# Shaping a minibinder against a putative nickel-responsive regulator

The target, a putative nickel-responsive regulator from Sutterellaceae (possibly a single domain): MQRLTISLDDDIATAFDKLIEKQGYRNRSEAFRDLLRERLAQERIGEGEGECVAVVSYAYDHHKRQLSSKMVERQHDHTSTVISTMHVHVTHDKCVEAVVMKGPVARVLDLARETVAQTGIEHGQINVIPSDGHDGHDHGHDHEHH

The starting 78-residue minibinder: GNKYKIRLKIPKYKYKDVSKLYQELIGDEDIKYVLLSYEPDYFAAFIMFRNKKSMEKIRKYIEKAFKDYDYEIKLEEE

The predicted pose of the binder on its target:
Amino acid sequence: MQRLTISLDDDIATAFDKLIEKQGYRNRSEAFRDLLRERLAQERIGEGEGECVAVVSYAYDHHKRQLSSKMVERQHDHTSTVISTMHVHVTHDKCVEAVVMKGPVARVLDLARETVAQTGIEHGQINVIPSDGHDGHDHGHDHEHH
Amino acid sequence: GNKYKIRLKIPKYKYKDVSKLYQELIGDEDIKYVLLSYEPDYFAAFIMFRNKKSMEKIRKYIEKAFKDYDYEIKLEEE
Repeated sequence: MQRLTISLDDDIATAFDKLIEKQGYRNRSEAFRDLLRERLAQERIGEGEGECVAVVSYAYDHHKRQLSSKMVERQHDHTSTVISTMHVHVTHDKCVEAVVMKGPVARVLDLARETVAQTGIEHGQINVIPSDGHDGHDHGHDHEHH
Repeated sequence: GNKYKIRLKIPKYKYKDVSKLYQELIGDEDIKYVLLSYEPDYFAAFIMFRNKKSMEKIRKYIEKAFKDYDYEIKLEEE
């Protein structure tokens, strides 16, 4: 473990402390590590490395049979990547879907971008959650047994 | 209302068969929402219906489409 000393302008330090309190962090060090970890994981995603989970959400008219069939077929063609789907009828002519995708970043991003780019899809959003996929660990919790 | 629900579990599913079910569900106006899970050993679905007629229609579809599967189905009404 390394120790760092950081000097901050007063206005930034004040804003950081307010953020720490609002986000429920215990201290500055915990907040800093989380921010650093997230920023470094985003850099790895930008390089196409590692594993991730993505939540892809969008709306469309589920009565357009060509469109709904294409959305289903795309998920069918990528069964190793799509792990869950929620489908909600919002109005007579509109549904919302949320699709959870998991796998290598390049594969997940390709499928997610193709999905939201489909003609007829509205309000497409891709929320990528980086993971420690390159070491395969599930962090933060142990079962007290064995 | 949350009157009419189906819980479905299909071990050893073929993806093409559950995709046809999903297509059928998308086209049904009386479904409130669907939650699908593609587990390694089974497919699971939770389906909320606006009325009993739609629930029974989908039940019949499931019984016909998955007759050769060892599926589990539970219907709930409130």

The site combined an exposed target strand, Ile83 to His89, with a helical face from Arg65 to His76 and nearby loops. The binder's second strand paired with that strand, its first helix lay against the helical face, and its connecting loop reached the target's His63 and His92. Below, residues numbered 60 or higher belong to the target, and lower numbers to the binder.

Every structure and binding verdict here came from computation, not from experiment. A script chose the replacements, making each candidate from the running best.

## The paired strand and the approach to His89

The first candidate carried L25T, V34W and L35A. Leu25 had grazed His89, Val34 had paired its backbone with His87, and Leu35 had rested on Met86. It was inferior by the score. No reliable binding pose emerged, perhaps because tryptophan crowded the strand while alanine left Met86 uncovered.

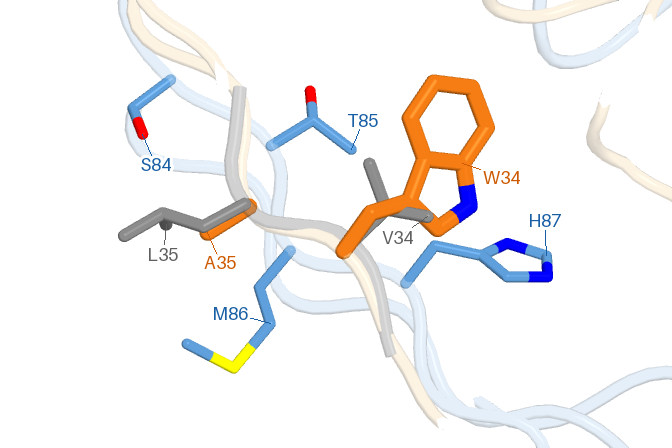
V34W and L35A near target Met86 and His87, with old side chains gray, new ones orange and target residues blue. Throughout, dashed lines are the polar contacts of just the one model drawn; the discussion ignores those that don't recur across predictions.

Next came L25Y, D28N, K32S and Y33F. Leu25 and Asp28 had brushed His89, Lys32 had paired with its backbone, and Tyr33 had leaned on Val88. The score rated this set inferior. Its placement was uncertain, leaving no contacts to explain why.

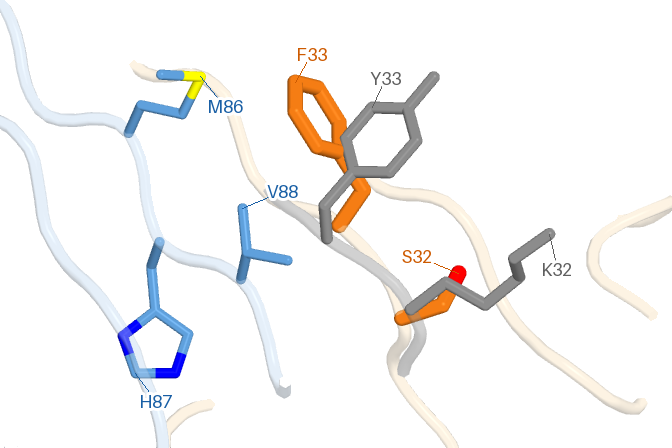
Y33F and K32S near target Met86, His87 and Val88.

Q23F, L25I, I26V and I31E followed. Gln23 had hydrogen-bonded to Ser69, Ile26 had touched Ser68 and His87, and Ile26 and Ile31 had made backbone hydrogen bonds to His89, which Leu25 grazed. This candidate was also inferior, with no dependable pose. A charge replacing hydrophobic Ile31 may have disturbed the loop.

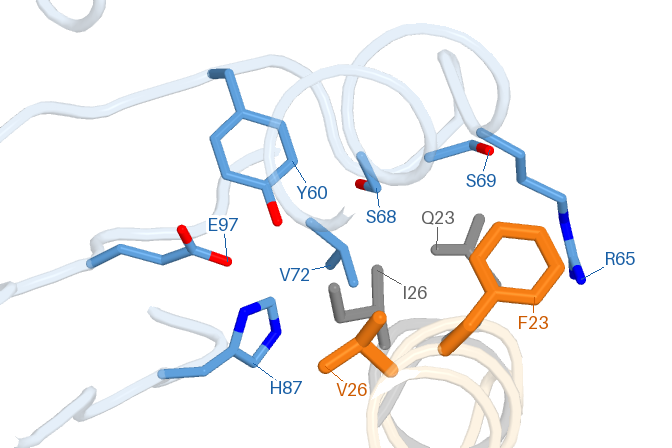
I26V and Q23F near target Ser68, Ser69 and His87.

Another candidate combined Y22N, I26H, E29K and L36N. Tyr22 had covered Val72, Thr85 and His87 and hydrogen-bonded to Glu97, while Ile26 sat against His87. Glu29 had bonded to His63 and His92, and Leu36's backbone to Ser84 and Thr85. The score was about level, so the start remained the running best. Asn22 and Lys29 made little contact, but His26 lay against Val72 and His87, and Asn36 added a hydrogen bond to Thr85. Gains plausibly offset losses.

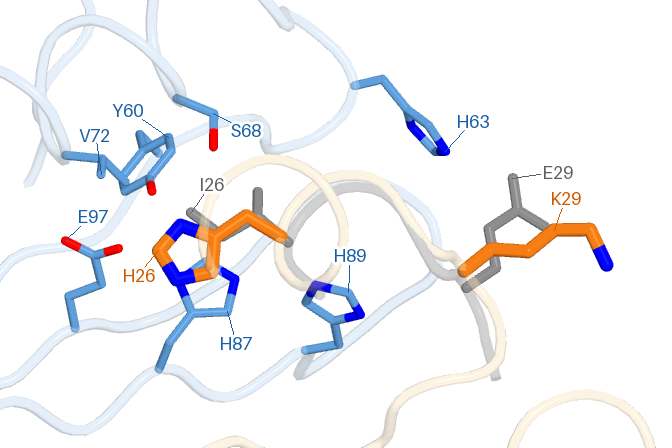
I26H and E29K near target His63, Val72, His87 and His89.

L35Y and R50M replaced the leucine on Met86 and an arginine skimming His89. Again the score was essentially unchanged. Tyr35 reached both Ser84 and Met86, Met50 had no lasting contact, and Leu36 lost its bond to Ser84. Position 35 apparently had room for a ring.

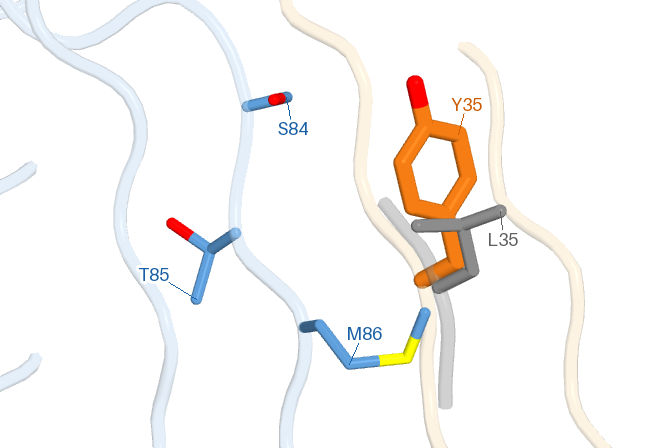
L35Y near target Ser84, Thr85 and Met86.

L25P, I31A, K32P and L35K altered three residues touching His89 and the leucine on Met86. The result was far inferior by the score, and the binder could not be placed reliably. Proline lacks an amide hydrogen and can distort helices and strands, a plausible contributor.

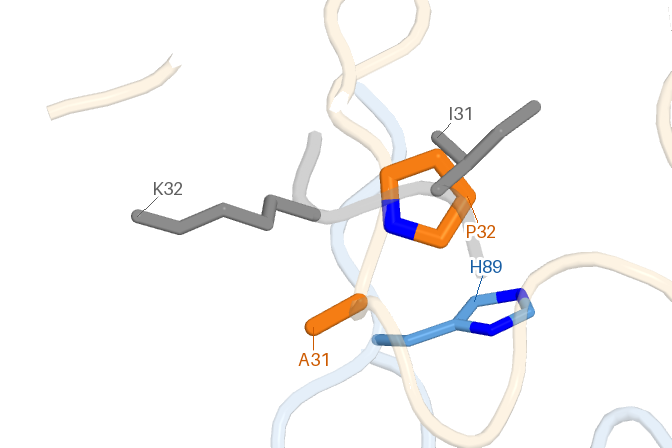
K32P and I31A near target His89.

I26E, D28S, E29D and K32A changed Ile26 on His87, Asp28 and Lys32 beside His89, and Glu29 between His63 and His92. This candidate proved inferior. No trustworthy pose was found; a carboxylate may have suited the partly enclosed position 26 poorly.

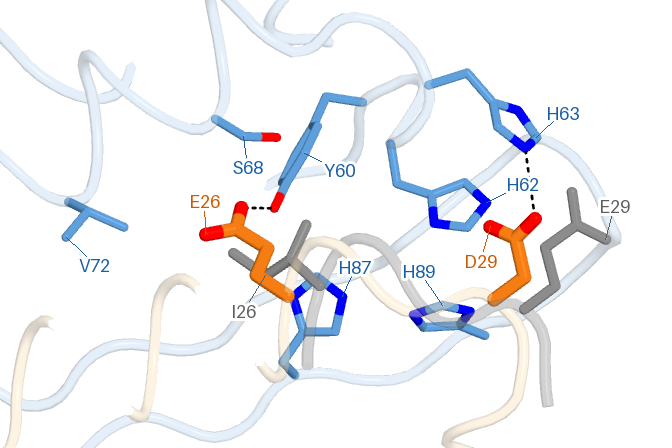
I26E and E29D near target His63, His87 and His89.

## The helical face and its neighbors

Y15Q and S19A replaced a tyrosine lying on His76 and Thr79 and a serine touching His76. The pair was superior by the score and became the running best. Gln15 hydrogen-bonded to Thr79, and Ala19 stayed against His76. Tyr22 and Tyr38 now reached His76 too, Tyr38 with a hydrogen bond, although Gln23 lost its bond to Ser69. Smaller side chains probably let the binder settle around His76.

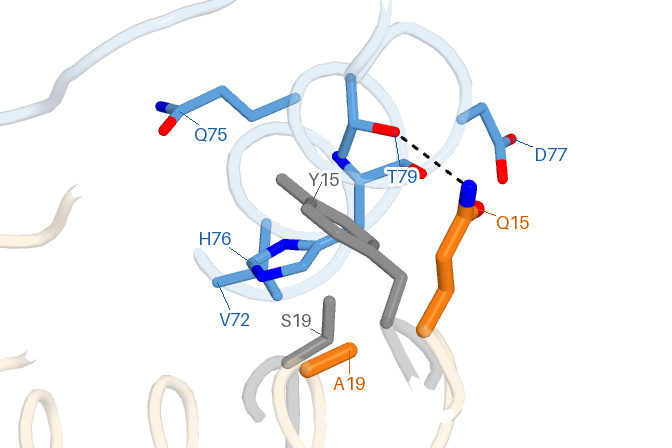
Y15Q and S19A near target His76 and Thr79.

Y22K, G27H, I31V and M48T came next. Tyr22 had spanned Val72, His76, Thr85, His87 and Glu97, and Ile31's backbone had bonded to His89; Gly27 and Met48 had lacked stable contacts. The score judged this candidate superior, and all four replacements were carried forward. Lys22 lay along Val72 and His76, hydrogen-bonded to Gln75 and Thr85, and formed a salt bridge with Glu97. His27 bonded to Arg65, Ser68 and the backbone of His62. Val31 kept the His89 bond, and Thr48 stayed clear. The new polar networks likely helped, though neither was tested alone.

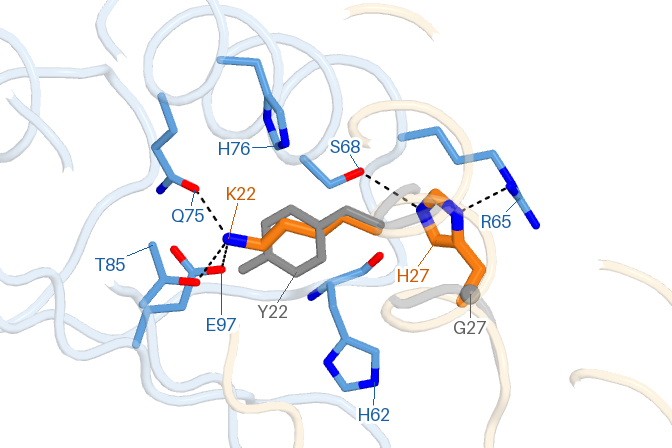
Y22K and G27H near target His62, Arg65, Ser68, Gln75, Thr85 and Glu97.

P11Y and K32L changed a proline with no persistent target contact and the lysine paired with His89. By the score, the candidate was far inferior. Tyr11 stayed off the target and Leu32 kept the pairing, so the contacts offered no explanation.

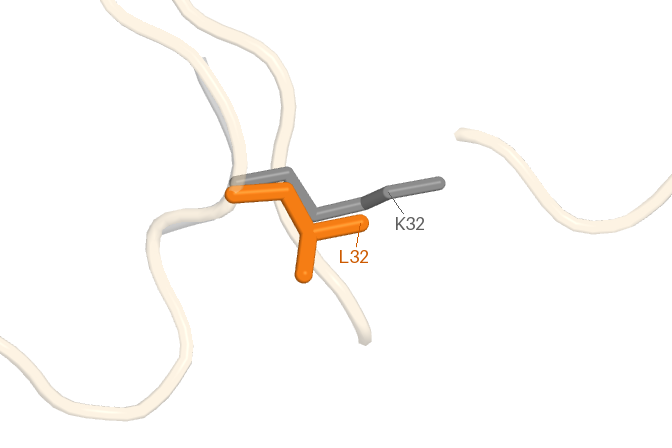
K32L, with no target residue close enough to draw.

K22A, E29D, L35K and S37I replaced the lysine bridging to Glu97, the glutamate bonded to His63, the leucine on Met86 and a serine grazing Ile83 and Ser84. This set was far inferior too, and yielded no credible pose. Alanine could not supply the salt bridge, and lysine was probably a poor partner for nonpolar Met86.

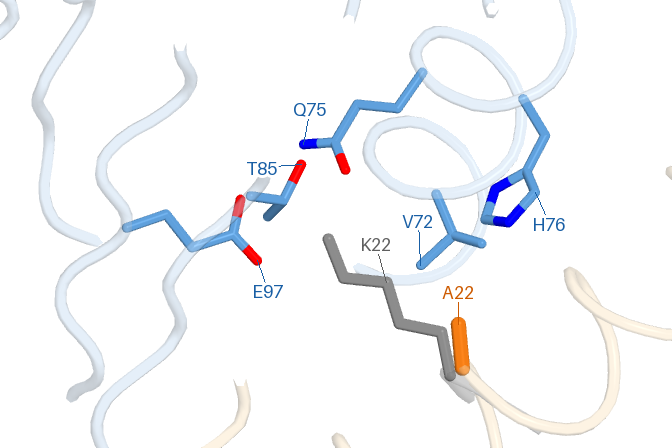
K22A near target Gln75, Thr85 and Glu97.

## The strand's far end and the patch around His76

L36R and S37G altered Leu36, backbone-bonded to Ser84 and Thr85, and Ser37, which skimmed Ile83 and Ser84. The score found the pair far inferior. The pose was unresolved; a long charged side chain beside a flexible glycine may have unsettled the strand.

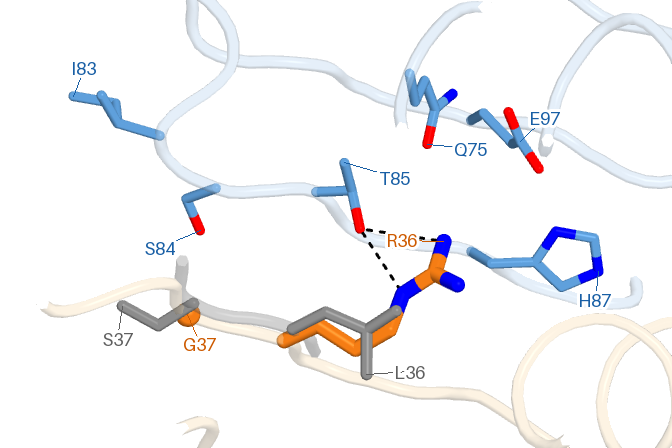
L36R and S37G near target Ile83, Ser84 and Thr85.

In the Q15D and Y38L candidate, the replaced glutamine had bonded to Thr79. The tyrosine had bonded to His76, covered Thr79 and Val82, and paired with Ile83. The outcome was far inferior by the score. Asp15 still bonded to Thr79, whereas Leu38 kept the pairing but lost the His76 hydrogen bond and Thr79 contact. That pointed toward the missing tyrosine, although the new charge may also have mattered.

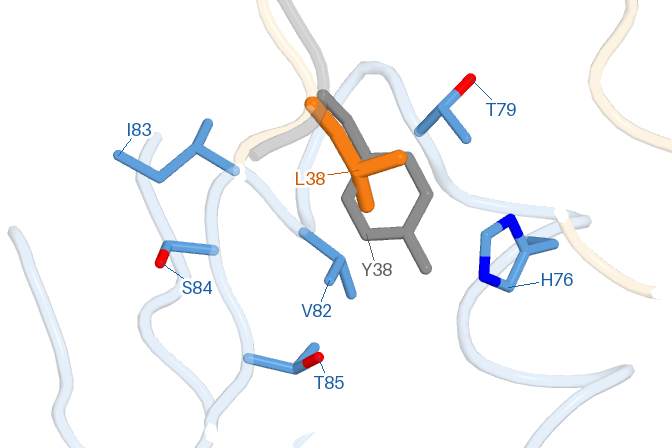
Y38L near target His76, Thr79, Val82 and Ile83.

Q15T, A19D, Q23L and K32Y changed the residues on Thr79, His76, Val72 and His89, respectively. The score scarcely moved, and the running best stood. Asp19 hydrogen-bonded to His76, Leu23 spread over Ser68, Ser69 and Val72, and Tyr32 reached Val88. Lost bonds to Thr79, Thr85 and His62 seemingly balanced these gains.

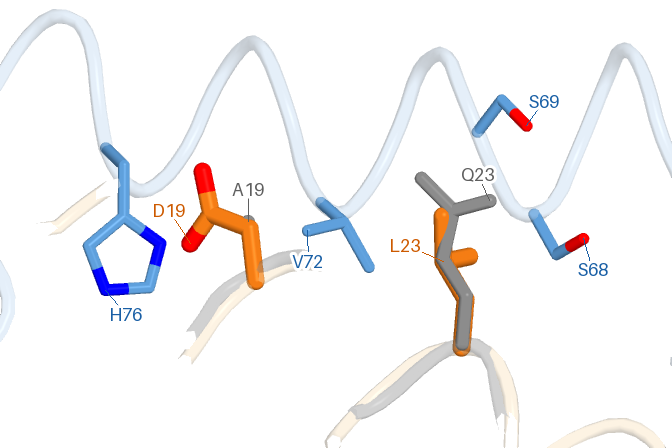
Q23L and A19D near target Ser68, Ser69, Val72 and His76.

Q15N and L36V shortened the glutamine on Thr79 and the leucine paired with Thr85. This candidate was inferior. Asn15 bonded to Thr79 and the His76 backbone, and Val36 stayed paired, but the Lys22–Glu97 salt bridge and His27–His62 bond disappeared. A small shift of the helix may have been responsible.

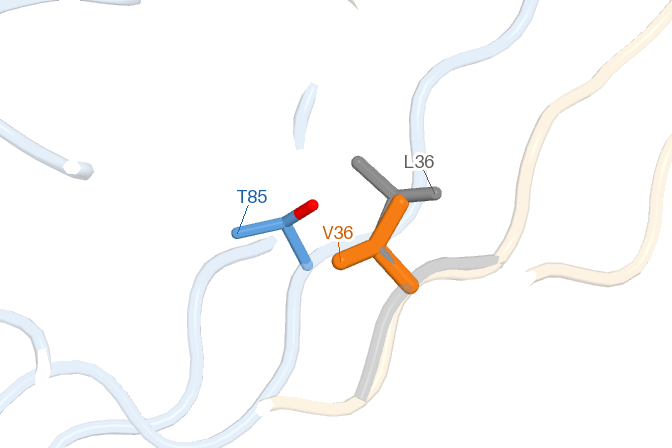
L36V near target Thr85.

## The helix and loop facing Arg65 and His63

Q23Y, E29D and K32L replaced Gln23 on Val72, Glu29 bonded to His63, and Lys32 paired with His89. Superior by the score, this candidate became the running best. Tyr23 hydrogen-bonded to Arg65 and lay on Ser69, Asp29 bonded to both His63 and His92, and Leu32 preserved the pairing. The added polar contacts were the likely benefit. E29D and K32L had both appeared in inferior candidates, showing why a group's verdict could not be assigned to each member.

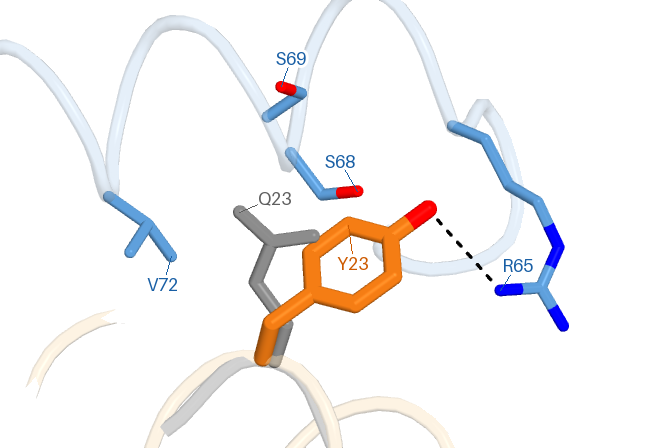
Q23Y near target Arg65, Ser69 and Val72.

A19G, K22A, L32P and R59K changed Ala19 on His76, Lys22 with its network around Glu97, Leu32 paired with His89, and Arg59, which had no regular contact. The score placed the result far below the running best. Gly19 only brushed the target, and Ala22 retained just His76, while Pro32 still paired with His89. Losing the lysine's bonds probably hurt, and glycine may have loosened the helix.

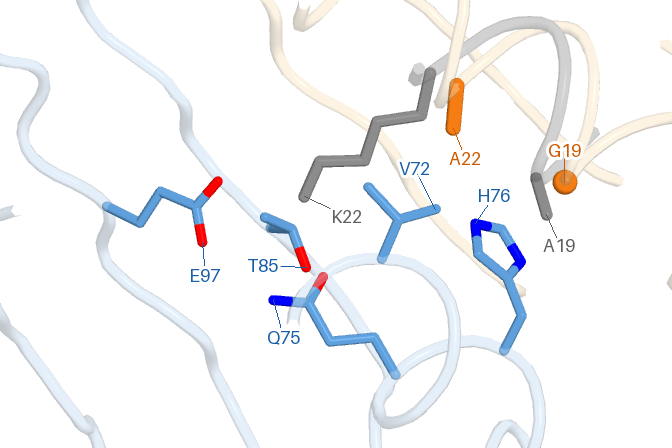
K22A and A19G near target Val72, His76 and Glu97.

Y23R, I26V, V31I and Y38I replaced Tyr23 bonded to Arg65, Ile26 on His87, Val31 bonded to His89, and Tyr38 bonded to His76. The candidate was far inferior, without a convincing pose. Arg23 may have repelled Arg65, and isoleucine lacked Tyr38's hydroxyl.

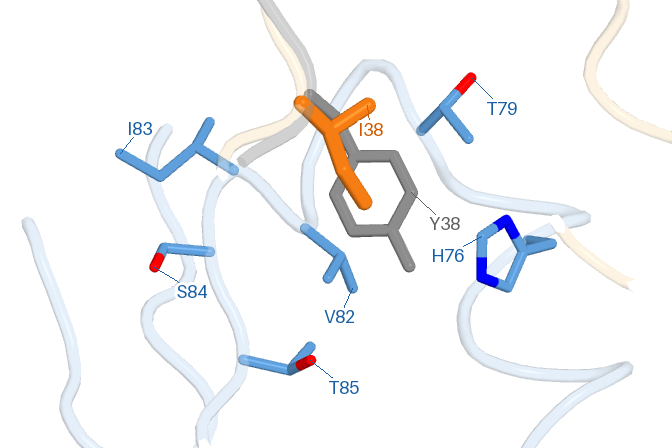
Y38I near target His76, Thr79, Val82 and Ile83.

## The whole interface

The best design carried Y15Q, S19A, Y22K, Q23Y, G27H, E29D, I31V, K32L and M48T. It was far superior to the start by the score, with a confidently predicted interface.

Its sequence: GNKYKIRLKIPKYKQKDVAKLKYELIHDDDVLYVLLSYEPDYFAAFITFRNKKSMEKIRKYIEKAFKDYDYEIKLEEE

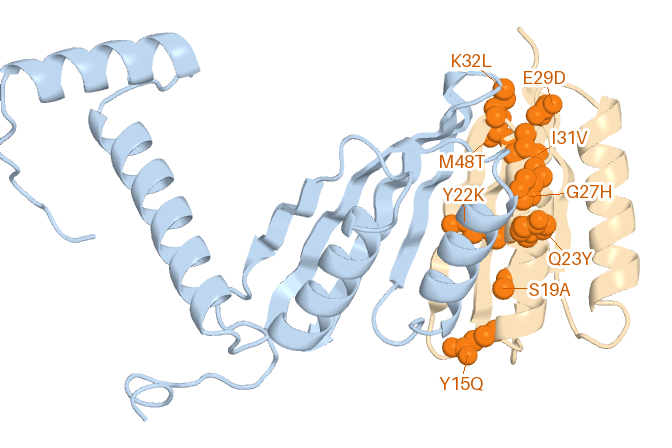
The final complex, with the target pale blue, the binder pale orange and side chains differing from the start as orange spheres.

The predictions favored a binder strand spanning positions 32 to 38, paired with target Ile83 to His89, with nonpolar cover for Met86 at 35 and tyrosine at 38 against His76. Along the helix, they favored glutamine at 15 for Thr79, a small residue at 19, lysine at 22 for Glu97 and isoleucine at 26 on His87. Tyrosine at 23 and histidine at 27 engaged Arg65, while aspartate at 29 reached His63 and His92.

Inferior candidates suggested avoiding proline or glycine in the paired strand, lysine against Met86, arginine facing Arg65, alanine at 22 and aliphatic replacements at 38. Because replacements always came in groups, each preference remained an inference.